# Designing a nanobody against YbgF

A leucine sits among charged side chains on a helical face of the Tol-Pal system protein YbgF, from a Gemmatimonadota bacterium. That face is the target of a 112-residue nanobody. All structures and outcomes here are computed predictions, plausible but untested by measurement.

Target sequence: MDTSRGGAGVPVGPSGNPAGPGPEQMYDLAYQQYRASRYGTARLGFREFLRLFPTNERAPDALYFIGESLAGENADSAAAVYQQVVKTYPTSPRAPAALYKLGFLAEQRGNKAGARTYYARVIADYPRAPEANLARDKLQRLGR

Starting nanobody: EVQLVESGGGLVQAGGSLRLSCVASGISISNYIMAWYRQPPGNERDWVATISSDGTSYADSVKGRFTVSRDNAKNTLYLQMNSLEPEDTATYYCWDFRDSIWGQGTLVTVSS

Predicted structure:
């Protein structure tokens, strides 16, 4: 469902002046769970946020933190979510962060060639992002 | 919710020293990737230094003169700048990888 072309007066989900909790409150509650290391609860909150507010400016952040909430538990699932961030939100500041994390996961799994490829993609696709400098440092440590 | 606030900038003579602070709120800075960047007048933001659980790294232009460190009890990132040169004149920003947040910056002016 494409919600990017909402006309004036047709907001996506309960936004603007809703009777229930707004997108900021829902996002903040999920984020508080993430910061408390309650990763299962955090993922549920971020997924509900994405379901209710799919075009909210925080949607890339919510998806990114689902990946972060999986990273220590299920590396393959975290990688899939990070790939989704890059594909779905390529202009968001979260895209270079997710791409960097893909490199980091590959590195942790001993896949140095894969890690170099991801870090090189950060530099190539997001040369001005602060993650590009982290990726350059990683490539240097991995043997250019 | 997460905020970074830089301070400690000012006017200093070439050869002088200055310590910048970046106070974080809403996160603990322990074991986080954090960095200092600087934006010289009329130029793009340049990387200065990074601190992480893997250690520290520095841009070639500042190695041996600048030191990044952190005080976990005060939730504060520092940049000690020694042997300052006019080319170090810039607005200095701290950056947090986890939340992709920048501070508002602190201006350092190094006079000849």
């Amino acid at each position: 469902m494409d919600t990017s072309r909402g006309g004036a007066g047709v907001p996506v989900g309960p936004s603007g002046n809703p009777a229930g909790p707004g997108p900021e409150q829902m996002y903040d509650l999920a984020y508080q769970q993430y910061r408390a290391s309650r990763y299962g609860t955090a993922r549920l909150g971020f997924r509900e946020f994405l379901r209710l507010f799919p075009t909210n400016e925080r949607a890339p952040d919510a998806l990114y933190f689902i990946g972060e909430s999986l990273a220590g538990e299920n590396a393959d699932s975290a990688a899939a979510v990070y790939q989704q961030v890059v594909k779905t939100y390529p202009t968001s500041p979260r895209a270079p962060a997710a791409l960097y994390k893909l490199g980091f996961l590959a590195e942790q799994r001993g896949n140095k060639a894969g890690a170099r490829t991801y870090y090189a993609r950060v530099i190539a696709d997001y040369p001005r992002a602060p993650e590009a400098n982290l990726a350059r440092d990683k490539l240097q440590r991995l043997g250019r | 919710e997460v905020q970074l606030v830089e301070s400690g900038g000012g006017l200093v003579q070439a050869g002088g020293s200055l310590r910048l602070s970046c106070v974080a709120s809403g996160i603990s800075i322990s074991n986080y990737i954090m960095a200092w960047y600087r934006q010289p007048p009329g130029n793009e933001r340049d990387w200065v230094a990074t601190i992480s659980s893997d250690g520290t790294s520095y841009a070639d232009s500042v190695k041996g003169r600048f030191t990044v460190s952190r005080d976990n009890a005060k939730n504060t990132l520092y940049l000690q700048m020694n042997s300052l040169e006019p080319e170090d004149t810039a607005t200095y920003y701290c950056w947090d990888f986890r939340d992709s947040i920048w501070g508002q910056g602190t201006l350092v002016t190094v006079s000849s």

Numbering runs sequentially along each chain, without an antibody scheme. The leucine is target L134, covered by binder I33 in the CDR1 loop and by W95 and F97 in CDR3. Each round mutates the incumbent, the best binder so far.

## Round 1

Binder G26 hydrogen-bonds through its backbone to target R35, D54 forms a salt bridge with target K138, and S100 grazes target R94. How do G26->N, D54->F and S100->E change affinity?

They probably lower it sharply. No reliable binding position emerges. Losing the salt bridge may contribute, but the three effects cannot be separated.

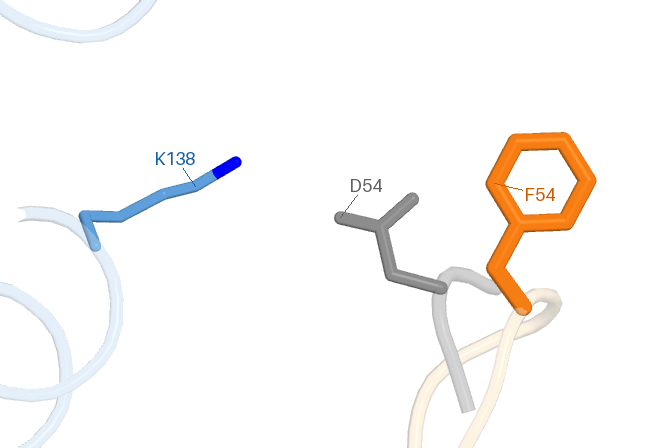
D54->F beside target K138, overlaid on the incumbent's pose, with the old side chain gray, the new orange and the target blue. These views use one predicted model apiece and draw its polar contacts as dashes; the description keeps to bonds found in a majority of the models.

## Round 2

In CDR2, T50 brushes target L134 and S57 brushes target D137 and R141, while CDR3's D99 hydrogen-bonds to target Y31 and R94. How does a variant with T50->I, S57->T and D99->L fare?

It is predicted to fare worse. I50 meets target N133 and L134, T57 bonds to D137, and L99 rests against Y31 and F65. Losing both D99 hydrogen bonds may outweigh these gains.

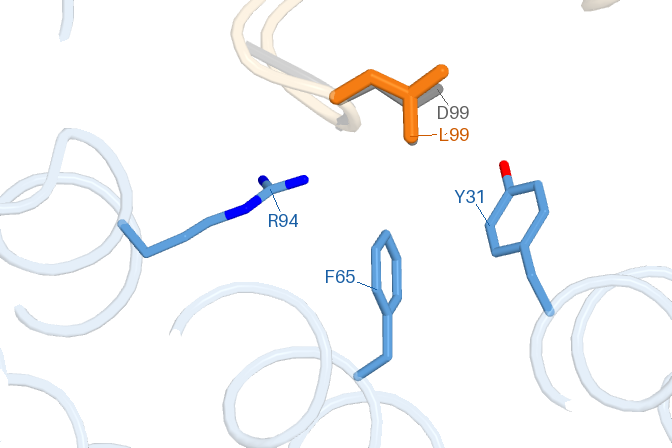
D99->L with target Y31, F65 and R94.

## Round 3

Binder W95 lies against target P130, E131 and L134, whereas T50, S57 and S100 make only glancing contact. With T50->V, S57->K, W95->Y and S100->H, does binding go down?

Yes, predicted binding drops steeply, and the nanobody cannot be placed with confidence. Shrinking the central tryptophan is one possible cause.

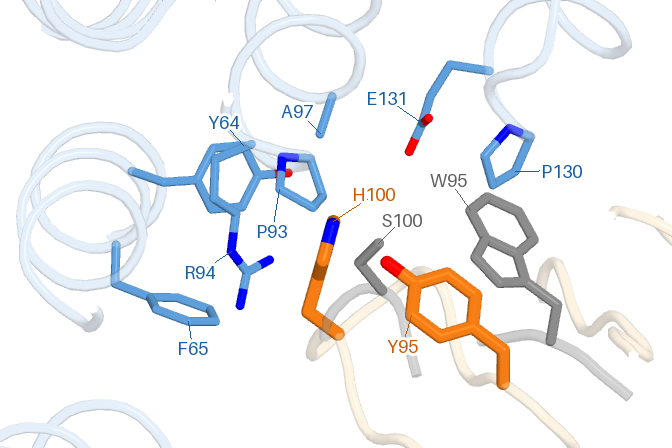
S100->H and W95->Y near target R94, P130 and E131.

## Round 4

Binder F97 nestles among target A97, Y100, K101, E131 and L134; D54 pairs with target K138, and S57 skims the surface. Do D54->Y, S57->K and F97->H leave the target bound more firmly?

No, it is expected to be held far less firmly. No dependable complex appears. Polar histidine may suit the phenylalanine's pocket poorly, although a salt bridge is also removed.

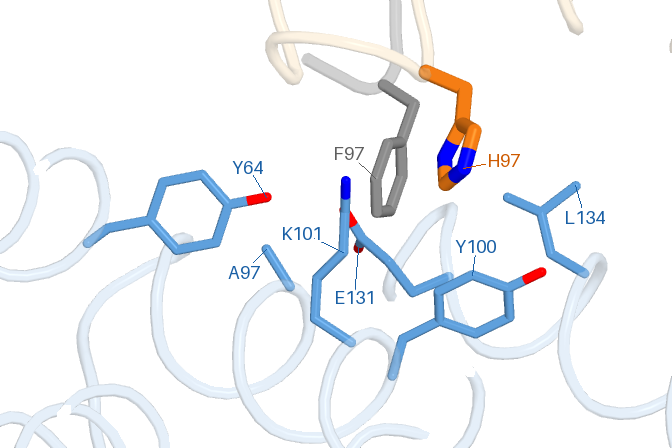
F97->H among target A97, Y100, K101 and L134.

## Round 5

Binder S57 only just reaches target D137 and R141. Does the S57->R variant lose or gain affinity?

It gains predicted affinity and becomes the incumbent. The long arginine forms a salt bridge with target D137, which probably outweighs its closeness to positive R141. Binder D54 switches from target K138 to R141, and binder Y37 loses its hydrogen bond to target P130.

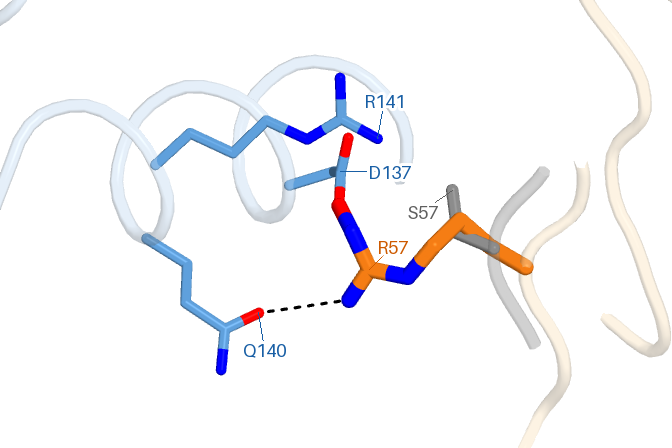
S57->R with target D137, Q140 and R141.

## Round 6

In CDR1, S28 grazes target R35 and Y32 has no lasting contact. CDR3's R98 leans on target Y34, near R35, and bonds through its backbone to R94. How do S28->D, Y32->N and R98->Q change affinity?

They probably raise it, and all three are kept. Q98 retains the backbone bond, while D28 and N32 make no steady contact. Relief of repulsion from target R35 is a plausible reason, though no mutation is isolated.

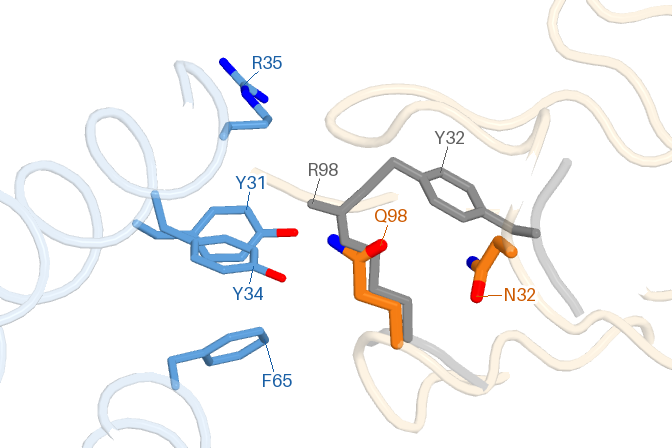
R98->Q and Y32->N near target Y31, Y34 and R35.

## Round 7

Binder S100, in CDR3, lightly touches target P93, R94 and E131. How does S100->R fare against the incumbent?

It fares far worse in the prediction. R100 presses against all three, bonding to the P93 backbone and pairing with E131, while binder D99 loses its backbone bond to target R94. These contacts do not readily explain so large a fall.

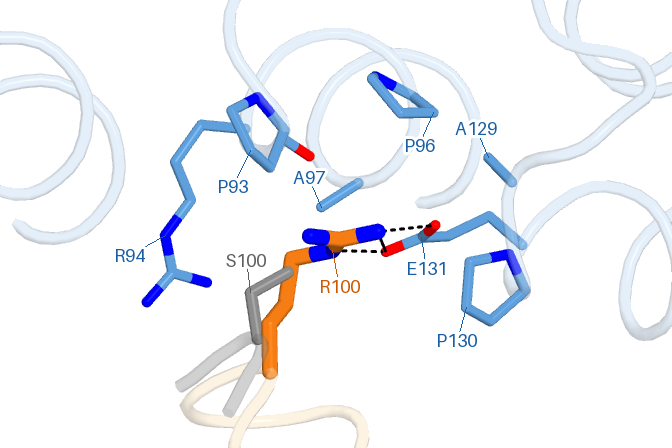
S100->R beside target P93, R94 and E131.

## Round 8

Binder I33 rests on target L134. If I33->W is introduced, does binding go down?

Yes, modelled binding falls greatly, with no trustworthy pose. The bulky ring may not fit the interface as it is presently arranged.

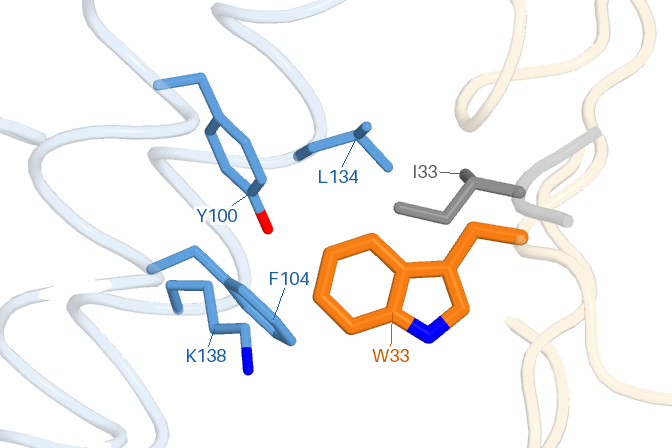
I33->W near target Y100, F104, L134 and K138.

## Round 9

Binder Q98 holds target R94 through a backbone hydrogen bond. Does Q98->L leave the target bound more firmly?

Yes, firmer binding is predicted, making this the incumbent. L98 keeps the bond and settles against target F65. That hydrophobic contact probably compensates for binder D99 losing its own backbone bond to R94.

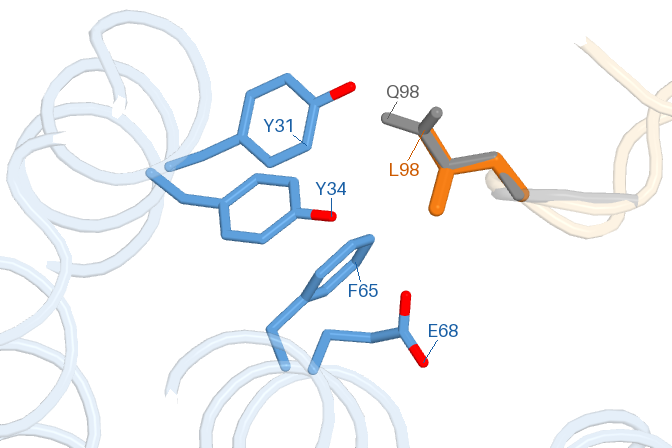
Q98->L with target Y31, Y34, F65 and E68.

## Round 10

Binder I33 touches target L134, L98 touches target F65 and R94, and S100 lies against that same arginine. Do I33->W, L98->Q and S100->R together lose or gain affinity?

Neither, by prediction, so the incumbent stays. The nanobody shifts, with W33 against target Y100, K101 and F104, R100 paired with target E131, and Q98 keeping only the backbone bond. Binder D28 and S30 replace G26 at target R35. W33 and R100 are each harmful alone in a Q98 design, so the shift may accommodate them as a pair.

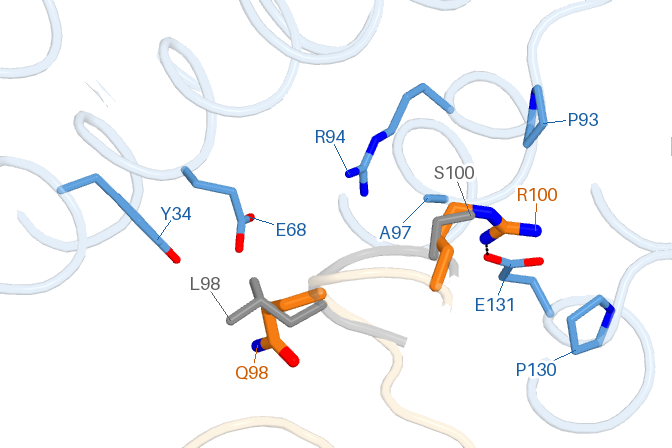
L98->Q and S100->R near target Y34, R94 and E131.

## Round 11

With L98 in place, binder S100 lies against target R94. How does S100->R alone change affinity?

It probably lowers it greatly. R100 again pairs with target E131, but binder I33 leaves target L134 and several framework contacts rearrange. Arginine here seems costly while position 33 remains isoleucine.

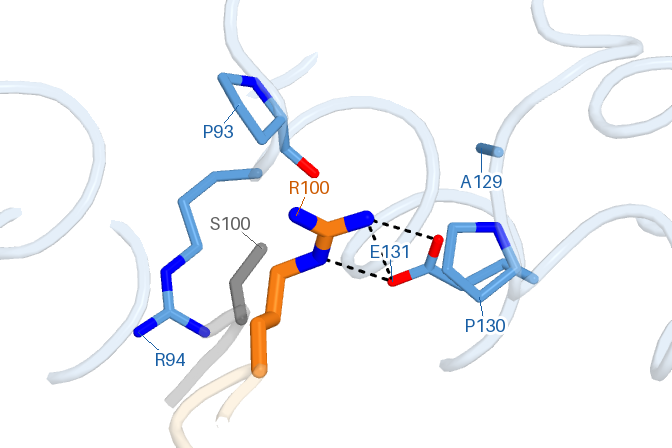
S100->R with target P93, R94, P130 and E131.

## Round 12

Binder I33 covers target L134, which T50 hardly reaches; L98 and S100 lie against target F65 and R94, respectively. How does a variant with I33->W, T50->M, L98->Q and S100->R fare?

It is predicted to fare better, and all four mutations carry forward. The pose shifts, W33, Q98 and R100 repeat their round 10 contacts, and binder D28 and N32 bond to target R35. Only T50->M distinguishes this variant from that one. Its longer, flexible side chain reaches target L134, plausibly replacing the cover that I33 provided.

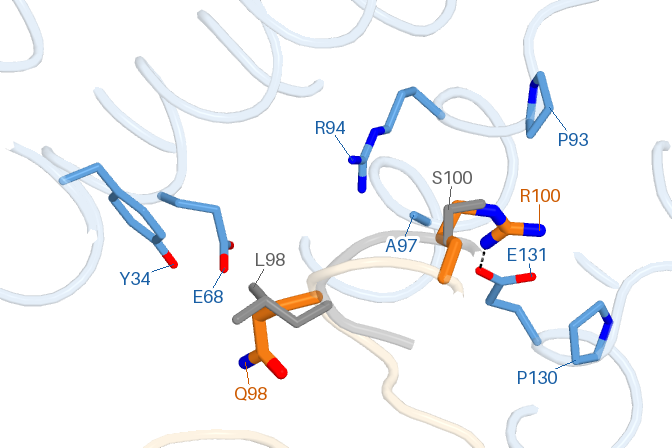
L98->Q and S100->R beside target Y34, P93, R94 and E131.

## Round 13

Binder N32, Y58 and D99 hydrogen-bond to target R35, R141 and Y31, respectively, while R57 engages target Y100, D137 and K138. With N32->D, R57->K, Y58->W and D99->R, does binding go down?

Yes, computed binding drops sharply. The nanobody sits differently, with K57 at target Q25 and L29, W58 bonded to Q25, and D32 and R99 lacking steady partners. Removing several polar anchors together may undo the earlier arrangement.

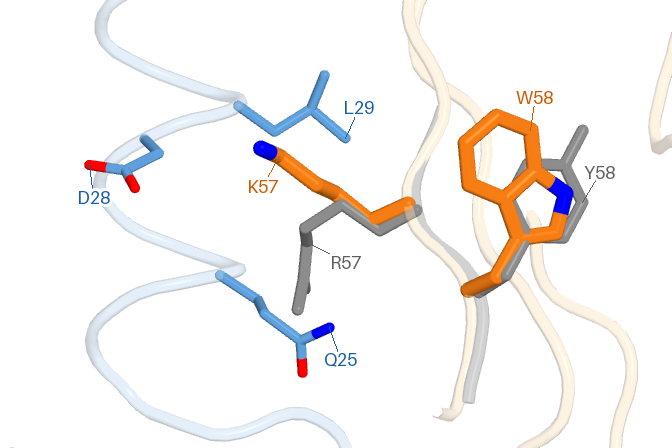
R57->K and Y58->W near target Q25, D28 and L29, with the earlier binder overlaid on the variant's pose.

## Round 14

Binder D28 and D99 hydrogen-bond to target R35 and Y31, while D54 and R100 pair with target K138 and E131. Do D28->N, D54->G, D99->Y and R100->L leave the target bound more firmly?

No, much weaker binding is expected, and no convincing complex forms. Removing two salt bridges could explain this, though no single mutation can be blamed.

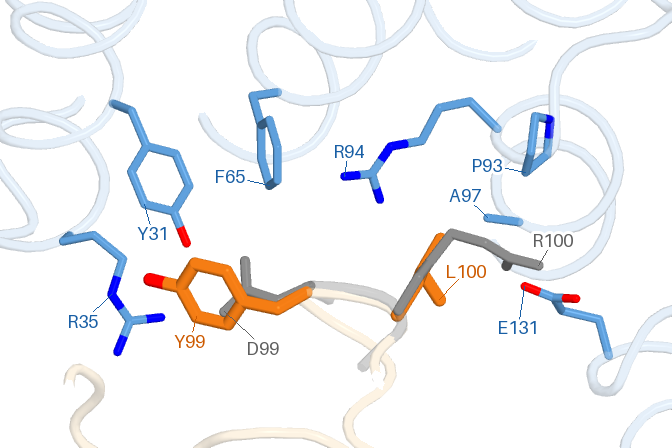
R100->L and D99->Y overlaid on the incumbent's pose near target Y31, R94 and E131.

## Round 15

Binder N32 bonds to target R35, W33 lies across target Y100, K101 and F104, and D54 and R100 hold their salt bridges. Do N32->W, W33->S, D54->H and R100->I lose or gain affinity?

They lose a great deal of predicted affinity, leaving the placement uncertain. Serine cannot replace a broad aromatic surface, and the missing charges probably add to the cost.

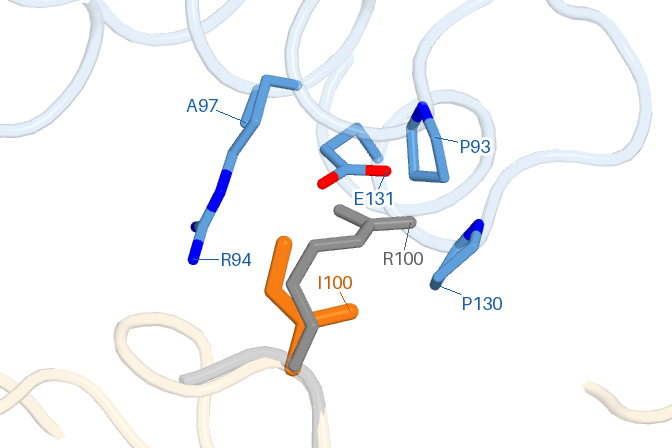
R100->I overlaid on the incumbent's pose beside target P93, R94 and E131.

## Round 16

Binder Y58, in CDR2, bonds through its backbone to target R141. How does Y58->L change affinity?

It probably leaves it about unchanged, and the incumbent stays. L58 keeps the bond, and binder R57 gains contact with target R141. The side chain likely matters little because the backbone does the work.

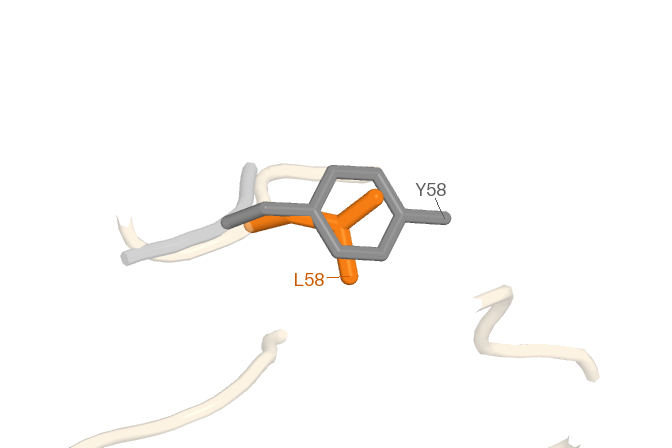
Y58->L, with no target residue near enough to be drawn.

## Round 17

Binder S53 grazes target F104, D54 contacts target F104 and K138, F97 fills its pocket beside target L134, and R100 pairs with target E131. How does a variant with S53->Y, D54->F, F97->Y and R100->H fare?

It is predicted to fare far worse and finds no reliable position. Lost salt bridges, added CDR2 bulk and a hydroxyl in the pocket are all possible causes.

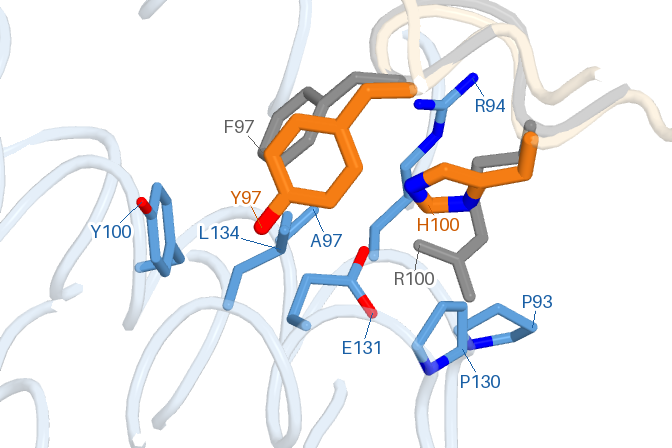
F97->Y and R100->H overlaid on the incumbent's pose near target R94, Y100, E131 and L134.

## What this target wants

The best design comes from round 12, and is predicted to be far better than the start, with a confidently modelled interface. It carries S28->D, Y32->N, I33->W, T50->M, S57->R, R98->Q and S100->R.

Final nanobody: EVQLVESGGGLVQAGGSLRLSCVASGIDISNNWMAWYRQPPGNERDWVAMISSDGTRYADSVKGRFTVSRDNAKNTLYLQMNSLEPEDTATYYCWDFQDRIWGQGTLVTVSS

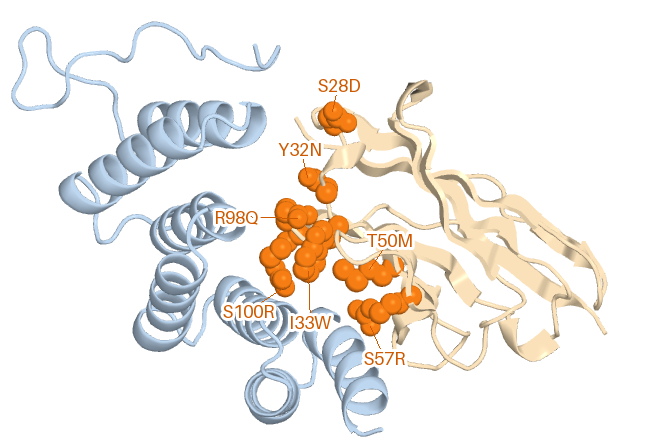
The final complex, with the target pale blue, the binder pale orange and side chains that differ from the start as orange spheres.

The predictions favor a hydrophobic centre. Binder W95 covers target P130 and E131, F97 sits between target A97 and L134, W33 spans target Y100, K101 and F104, and M50 covers target L134. Every variant replacing W95 or F97 fares badly, though always alongside other mutations.

Around that centre, they favor complementary charges: binder R57 for target D137, D54 for target K138, and R100 for target E131. Of these, only R57 is shown to help by itself. Binder D99 supplies a hydrogen bond to target Y31, and D28 and N32 bond to target R35. Binder position 98 appears to prefer an uncharged side chain, while 58 accepts leucine as well as tyrosine.

The predictions argue against stripping several polar anchors at once, and against introducing either W33 or R100 without the other. That pair is tolerated together, and pulls ahead once M50 covers the target's leucine.